Substitutions in a minibinder against an Actinobaculum suis excisionase-family protein

A tryptophan on a β-strand is the bulkiest residue of this site, which combines hydrophobic strand residues with aspartates and neighbouring helices. The target is an excisionase-family DNA binding domain-containing protein from Actinobaculum suis, possibly one domain of it, and the binder has 90 residues. All structures and binding outcomes here come from computation, not measurement.

Target sequence: MTDFTITATLDTDDPSDELIDTVLDGLAEYDPIFIGAPGGATVQIWLPAKNLTQALTTAIALLGPRVPMVGLSALPRTIADARAADTYIPPLLSTTEVARRLGISRQAVTQRLAAGTLPGRRAGNTWVVAEADIPAGRAGDDTGRRTQQGI

Starting binder: MSRREKITLYVTRELLRRAGIDPEDFRHEPPDENTRLRMRPEGDRAVIEIEGEAELADHILAALILFIRSGRPRYLVRSFRGRPFAFRVR

Computed backbone of the complex, before any changes:
């Protein structure tokens, strides 16, 4: 059994409330997402199946009676997630959370980020730091850089 | 080339609950002042609206679906043409 991400393209770009309710109530056990957009509505569900043929057959049986479907795709969930996440950033911490973990002030964290001695990136008016980049307490670097080095 | 677009998502509240998302306290950083993202509860479901430049709204949509379905990231940060946006779980 593999989880599949099913995406159905609907023959409408102005779906009624009744259509939306049909999907959300009727397909509730498949974690539906109903998307209304100017290019046409779509429905996404998760569906366990043995293989692609079973996934498509089951999806047609579930969706065909419920929605005006004009297109259908199925991908193993891992492939669908990988395609959606090709710029996905791993778990990130705020400067407040970094400060707490390092035992220093938030201002000191911001100073290290601006100076480049702590890896991070700007997101609007704030800094974010990957959890994996928080120093693990390693010492002895000849460059003179350490996790507890001030300014 | 900047058509504006409004995208509306309808999801169950159960899906958001399993993702750790409270629709009444959803926090995000929009990419610019012309982009709006709103989330509200509506009975047993939640409604999420993305409004902005069409290509940017499409990218926000893809990132939001990943955020909801990827199993409780604390932050998700993405960028589109040098304009960062972010979602966070409280």
């Amino acid at each position: 059994m593999t989880d599949f991400t099913i995406t159905a393209t609907l023959d409408t770009d102005d779906p009624s409330d009744e259509l939306i309710d049909t999907v959300l109530d009727g397909l509730a056990e498949y974690d539906p997402i109903f998307i209304g957009a100017p290019g046409g509505a779509t429905v996404q569900i998760w569906l366990p199946a043995k293989n692609l043929t079973q996934a498509l057959t089951t999806a047609i049986a579930l969706l065909g009676p419920r929605v005006p479907m004009v297109g259908l795709s199925a991908l193993p969930r891992t492939i669908a997630d990988a395609r959606a996440a090709d710029t996905y950033i791993p778990p990130l911490l705020s400067t407040t959370e970094v400060a707490r973990r390092l035992g220093i002030s938030r201002q000191a964290v911001t100073q290290r980020l601006a100076a480049g001695t702590l890896p991070g990136r700007r997101a609007g008016n704030t800094w974010v730091v990957a959890e994996a980049d928080i120093p693990a307490g390693r010492a002895g670097d000849d460059t003179g850089r350490r996790t507890q080095q001030g300014i | 080339m900047s058509r504006r677009e409004k995208i509306t998502l309808y999801v169950t509240r159960e899906l958001l609950r399993r993702a750790g998302i409270d629709p009444e306290d959803f926090r995000h950083e929009p990419p610019d002042e012309n982009t709006r993202l709103r989330m509200r509860p509506e009975g047993d479901r939640a409604v999420i609206e993305i409004e902005g430049e069409a290509e940017l709204a499409d990218h926000i949509l893809a990132a939001l679906i990943l955020f909801i379905r990827s199993g409780r990231p604390r932050y998700l940060v993405r960028s589109f043409r040098g304009r960062p946006f972010a979602f966070r779980v409280r």

The binder's first strand pairs with the target backbone at F34 and G36, and its second helix lies against target I33, I35 and W46. Substitutions are always in the binder, and each mutant is built on and compared with the running best, initially the starting design.

Mutant 1. R69V makes predicted binding weaker. From the second helix, R69 hydrogen-bonds to target D31 and Q44 and lies against target I33 and W46. Valine only grazes target A84 and Y88 in a different pose, probably lacking the reach and polar tip for those contacts. R69 stays.

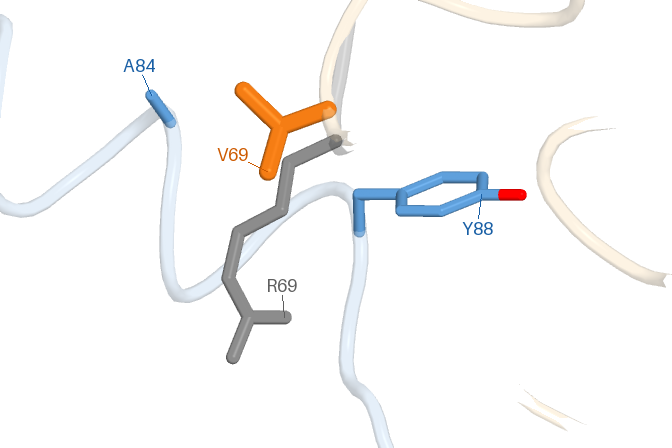
R69V near target A84 and Y88, with the old binder laid onto the new pose; old side chains are gray, new ones orange and target residues blue. Dashes in these pictures mark polar contacts in a single prediction; the text follows the consensus of the predictions, so the two can differ.

Mutant 2. Scoring Y10H suggests poorer binding to the target. In the first strand, Y10 rests against target I20 and F34 and shares a backbone hydrogen bond with the latter. Histidine holds no lasting contact and the binder docks differently, so its smaller, more polar ring may suit this hydrophobic patch poorly. Y10 stays.

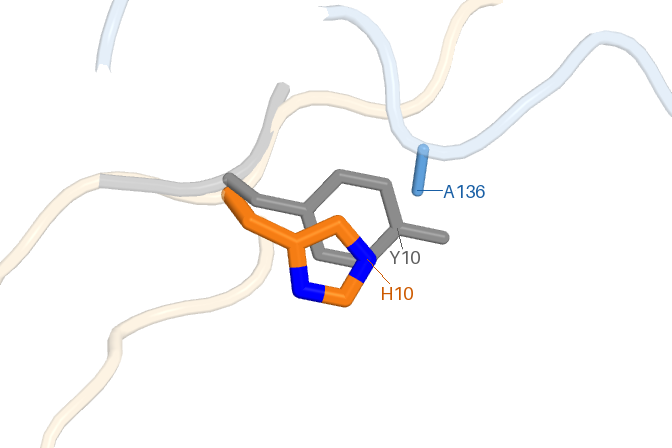
Y10H with target A136, the old binder laid onto the new pose.

Mutant 3. The L61R change seems to help predicted binding. Both side chains lie against target I35 from the second helix, as arginine's aliphatic stem allows. The pose shifts, bringing binder T12 against target L24, binder R78 against target A85, and binder R45 into a salt bridge with target D17. The benefit may come from these contacts elsewhere. This becomes the running best.

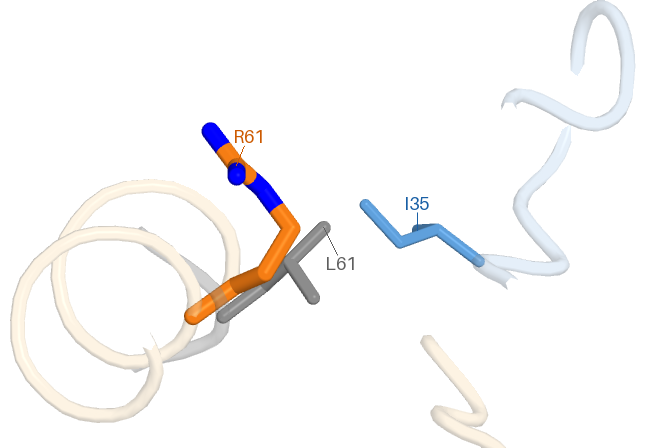
L61R beside target I35.

Mutant 4. Together, I7H, T8V, I65G and R88H make predicted binding far weaker, and no reliable pose emerges. Previously, I7 touched target A37, T8 paired with the backbone of target G36, and I65 covered target I33 and I35; R88 had no stable contact. Glycine removes a hydrophobic side chain and tends to destabilize helices, but its share of the loss is not isolated. None is kept.

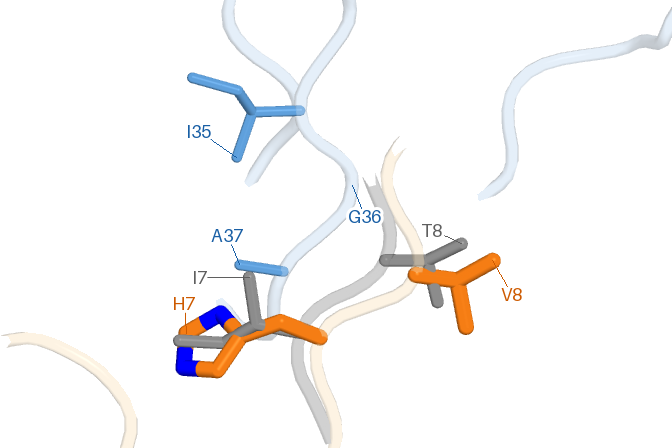
I7H and T8V with target I35, G36 and A37, the mutant laid onto the earlier pose.

Mutant 5. Scoring T12F, L15I, R78Y and R90Q suggests much poorer binding, again with no trustworthy pose. In the running best, T12 meets target L24, L15 meets target D31 and I33, and R78 meets target A85, while R90 has no steady partner. With several interface positions altered together, the cause is unresolved. The set is dropped.

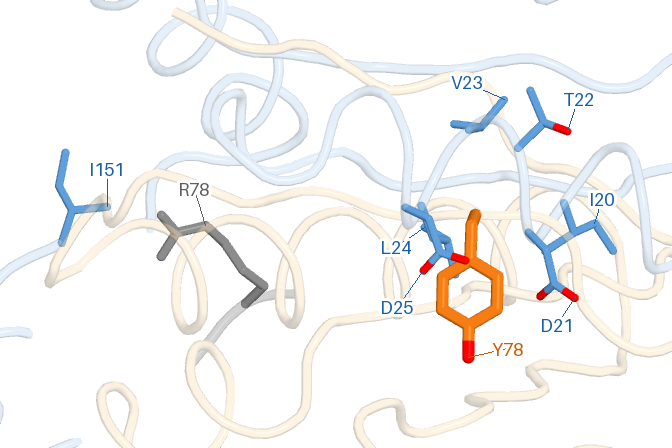
R78Y with target I20 to D25 and I151, the mutant laid onto the earlier pose.

Mutant 6. Combining E5R, L66Y, R72M and R81S seems to do little to predicted binding. Position 5 still touches target P38, and Y66 contacts target A84 where leucine met target D81 and A85. Loop positions 72 and 81 stay off the interface. Binder L9 trades target I33 for I35, binder R69 loses a backbone hydrogen bond with target R77, and binder R78 leaves target A85. The running best is unchanged.

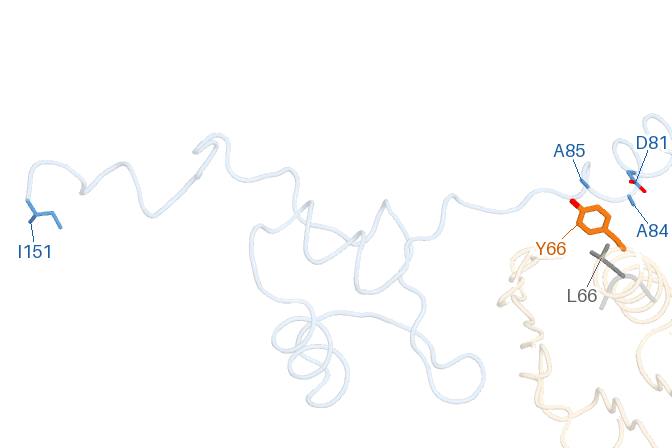
L66Y with target D81, A84, A85 and I151.

Mutant 7. K6R, L9F, R45K and Y75S make predicted binding much weaker. In a shifted pose, K45 keeps the salt bridge to target D21 but loses the one to D17, perhaps because lysine cannot span the aspartates as arginine's broad guanidinium does. F9 adds target I35 to its I33 contact, position 6 remains marginal, and position 75 has no steady contact. No substitution can be blamed alone, and none is kept.

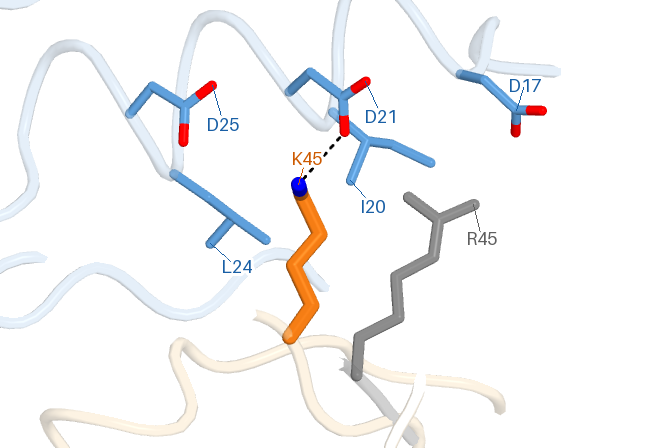
R45K with target D17, I20, D21, L24 and D25.

Mutant 8. Scoring L9M, Y10R and R90V suggests far poorer binding. M9 preserves the contact with target I33, and position 90 stays unengaged. R10 retains the backbone bond and the contact with target I20, but no longer packs against target F34, a plausible cost of losing the ring. Binder T12 also leaves target L24, and binder R45 exchanges target D17 for D25. The set is discarded.

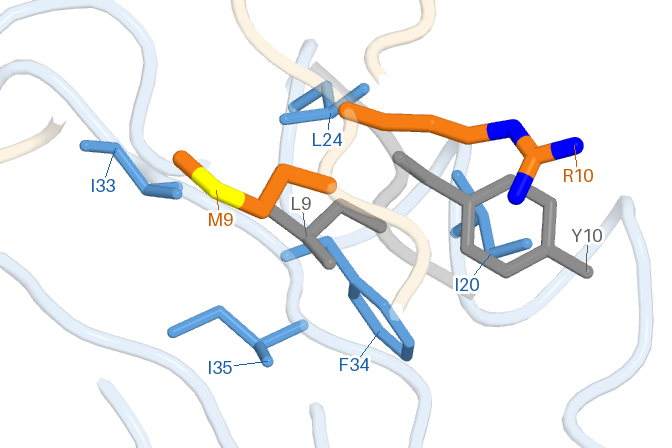
Y10R and L9M with target I20, L24, I33, F34 and I35.

Mutant 9. The T12F change alone seems to hurt predicted binding severely. Threonine, in the first strand, sits against target L24, whereas phenylalanine meets target L92 and V128 in a different pose. The ring is probably too large for the original position, which could also account for mutant 5. T12 stays.

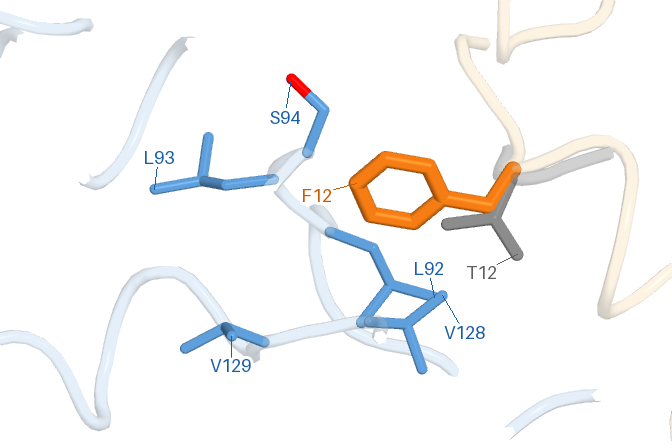
T12F with target L92, L93, S94, V128 and V129, the old binder laid onto the new pose.

Mutant 10. E5A, L15F and N34R make predicted binding stronger. The pose shifts but the partners persist: A5 touches target P38, F15 in the first helix lies against target D31 and I33, and loop position 34 remains unengaged. The larger ring may cover target I33 better, although the contacts do not reveal which substitution matters. All three enter the running best.

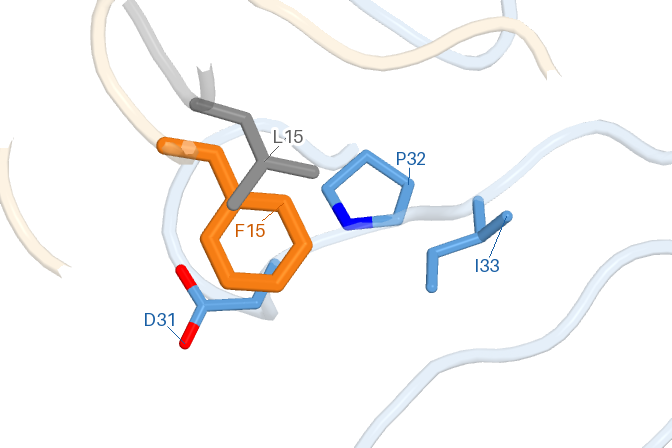
L15F with target D31, P32 and I33.

Mutant 11. Scoring P73Q suggests essentially unchanged binding. Neither residue in this loop makes a lasting target contact, which probably explains the tolerance. P73 is retained.

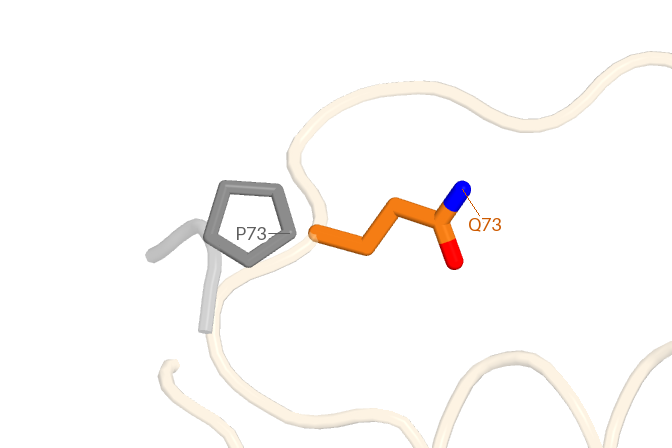
P73Q, with no target residue close enough to draw.

Mutant 12. The combination of Y10I, A63M and G82Y seems to hurt predicted binding. I10 keeps the backbone bond and target I20 but loses the packing against target F34. In the shifted pose, M63 reaches target A84 and A85 where alanine only brushed target Y88, and Y82 newly touches target P90. These additions may not offset the missing tyrosine. None is carried forward.

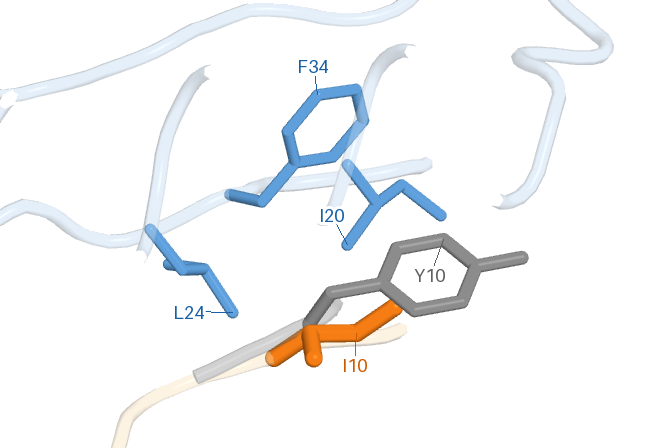
Y10I with target I20, L24 and F34.

Mutant 13. Y10R, E29D and H59L make predicted binding weaker. R10 again gives up packing against target F34 while retaining the backbone bond. As the pose shifts, D29 gains contacts with target A123 and G124, and L59 merely skims target T87 where histidine rested on target Y88. The recurring loss at position 10 is the likeliest cause, though not isolated here. The set is dropped.

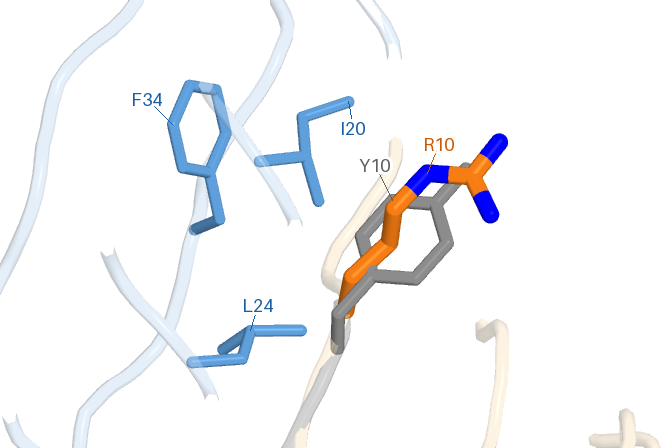
Y10R with target I20, L24 and F34.

Mutant 14. Scoring R69K suggests about the same binding. R69 now forms salt bridges with target D3 and D31, lies against target W46, and makes a backbone hydrogen bond with the like-charged target R77. Lysine keeps all but the D3 bridge in a shifted pose. Given the valine result, length and positive charge appear to matter more than the particular end group. R69 remains.

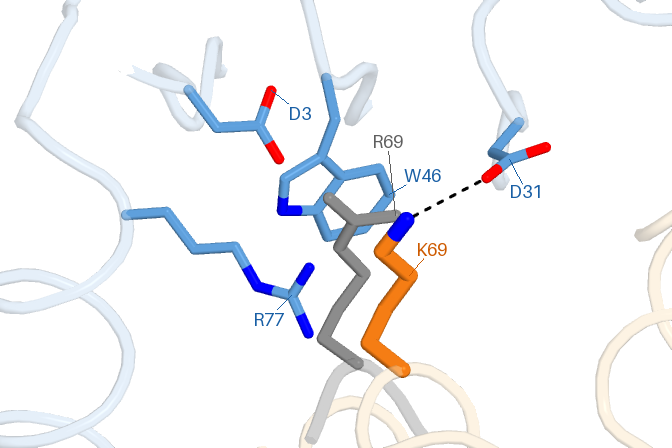
R69K with target D3, D31, W46 and R77.

Mutant 15. Introducing E29Y, I65M and R83V seems to hurt predicted binding greatly. Positions 29 and 83 have no steady contact before or after. I65 covers target I33 and W46, whereas M65 meets target I35 and Q44. The pose shifts, and binder R69 gives up its salt bridges to target D3 and D31 while gaining a hydrogen bond to target Q44. Branched isoleucine may help seat this helix, though it is never replaced alone. None is kept.

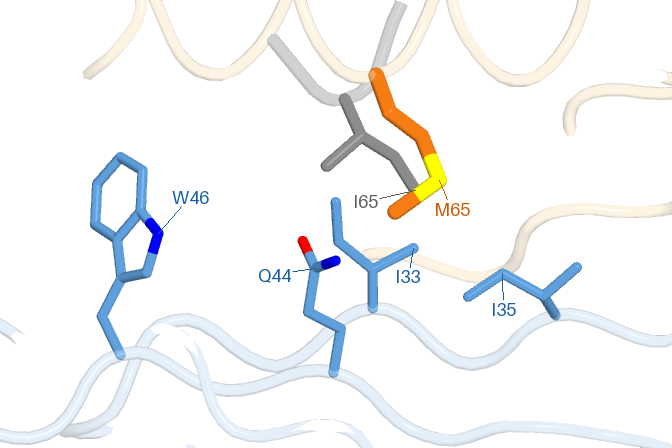
I65M with target I33, I35, Q44 and W46.

Mutant 16. A62R, A63S, Y75E and L76M make predicted binding stronger. Both alanines only grazed target Y88. R62 now reaches from the second helix to lie against target A84 and hydrogen-bond to its backbone, while S63, E75 and M76 have no stable contacts. With the pose shifted, binder R78 also bonds to the backbone of target A85. These arginines plausibly supply the gain, but the substitutions are not separated. All four are kept.

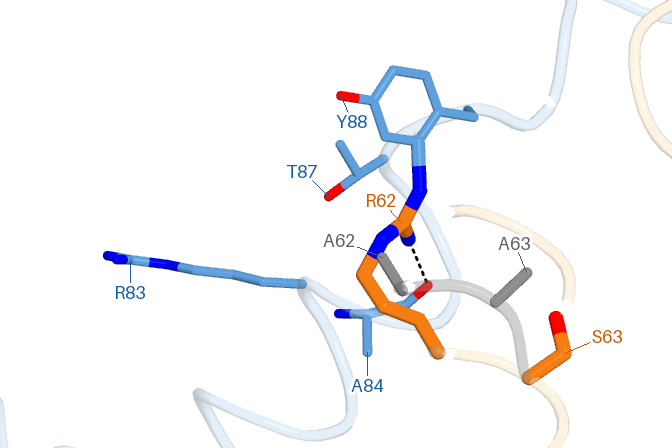
A62R and A63S with target R83, A84, T87 and Y88.

Mutant 16 is the best design overall, carrying E5A, L15F, N34R, L61R, A62R, A63S, Y75E and L76M. It is predicted to bind far better than the start, with a confidently modelled interface.

Final binder: MSRRAKITLYVTREFLRRAGIDPEDFRHEPPDERTRLRMRPEGDRAVIEIEGEAELADHIRRSLILFIRSGRPREMVRSFRGRPFAFRVR

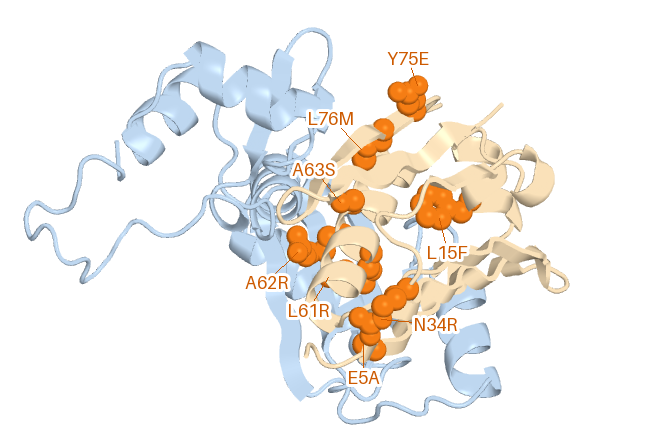
The final complex, with the target pale blue, the binder pale orange and side chains that differ from the start as orange spheres.

The predictions favor a binder strand paired with target F34 and G36, with tyrosine at position 10 covering target I20 and F34 and a small residue at 12 beside target L24. Around target I33 and W46 they favor hydrophobic side chains, with isoleucine at 65 and phenylalanine at 15, although the evidence for these comes from combined substitutions. Long, positive side chains suit the target's aspartates: R18 at target D31, R45 at target D17 and D21, and arginine or lysine at 69. Arginine is also favored at 61, against target I35, and is present at 62 and 78, bonding to the backbone of target A84 and A85. The predictions argue against replacing Y10, placing a bulky ring at 12 or shortening 69 to valine, and less certainly against altering R45 or I65.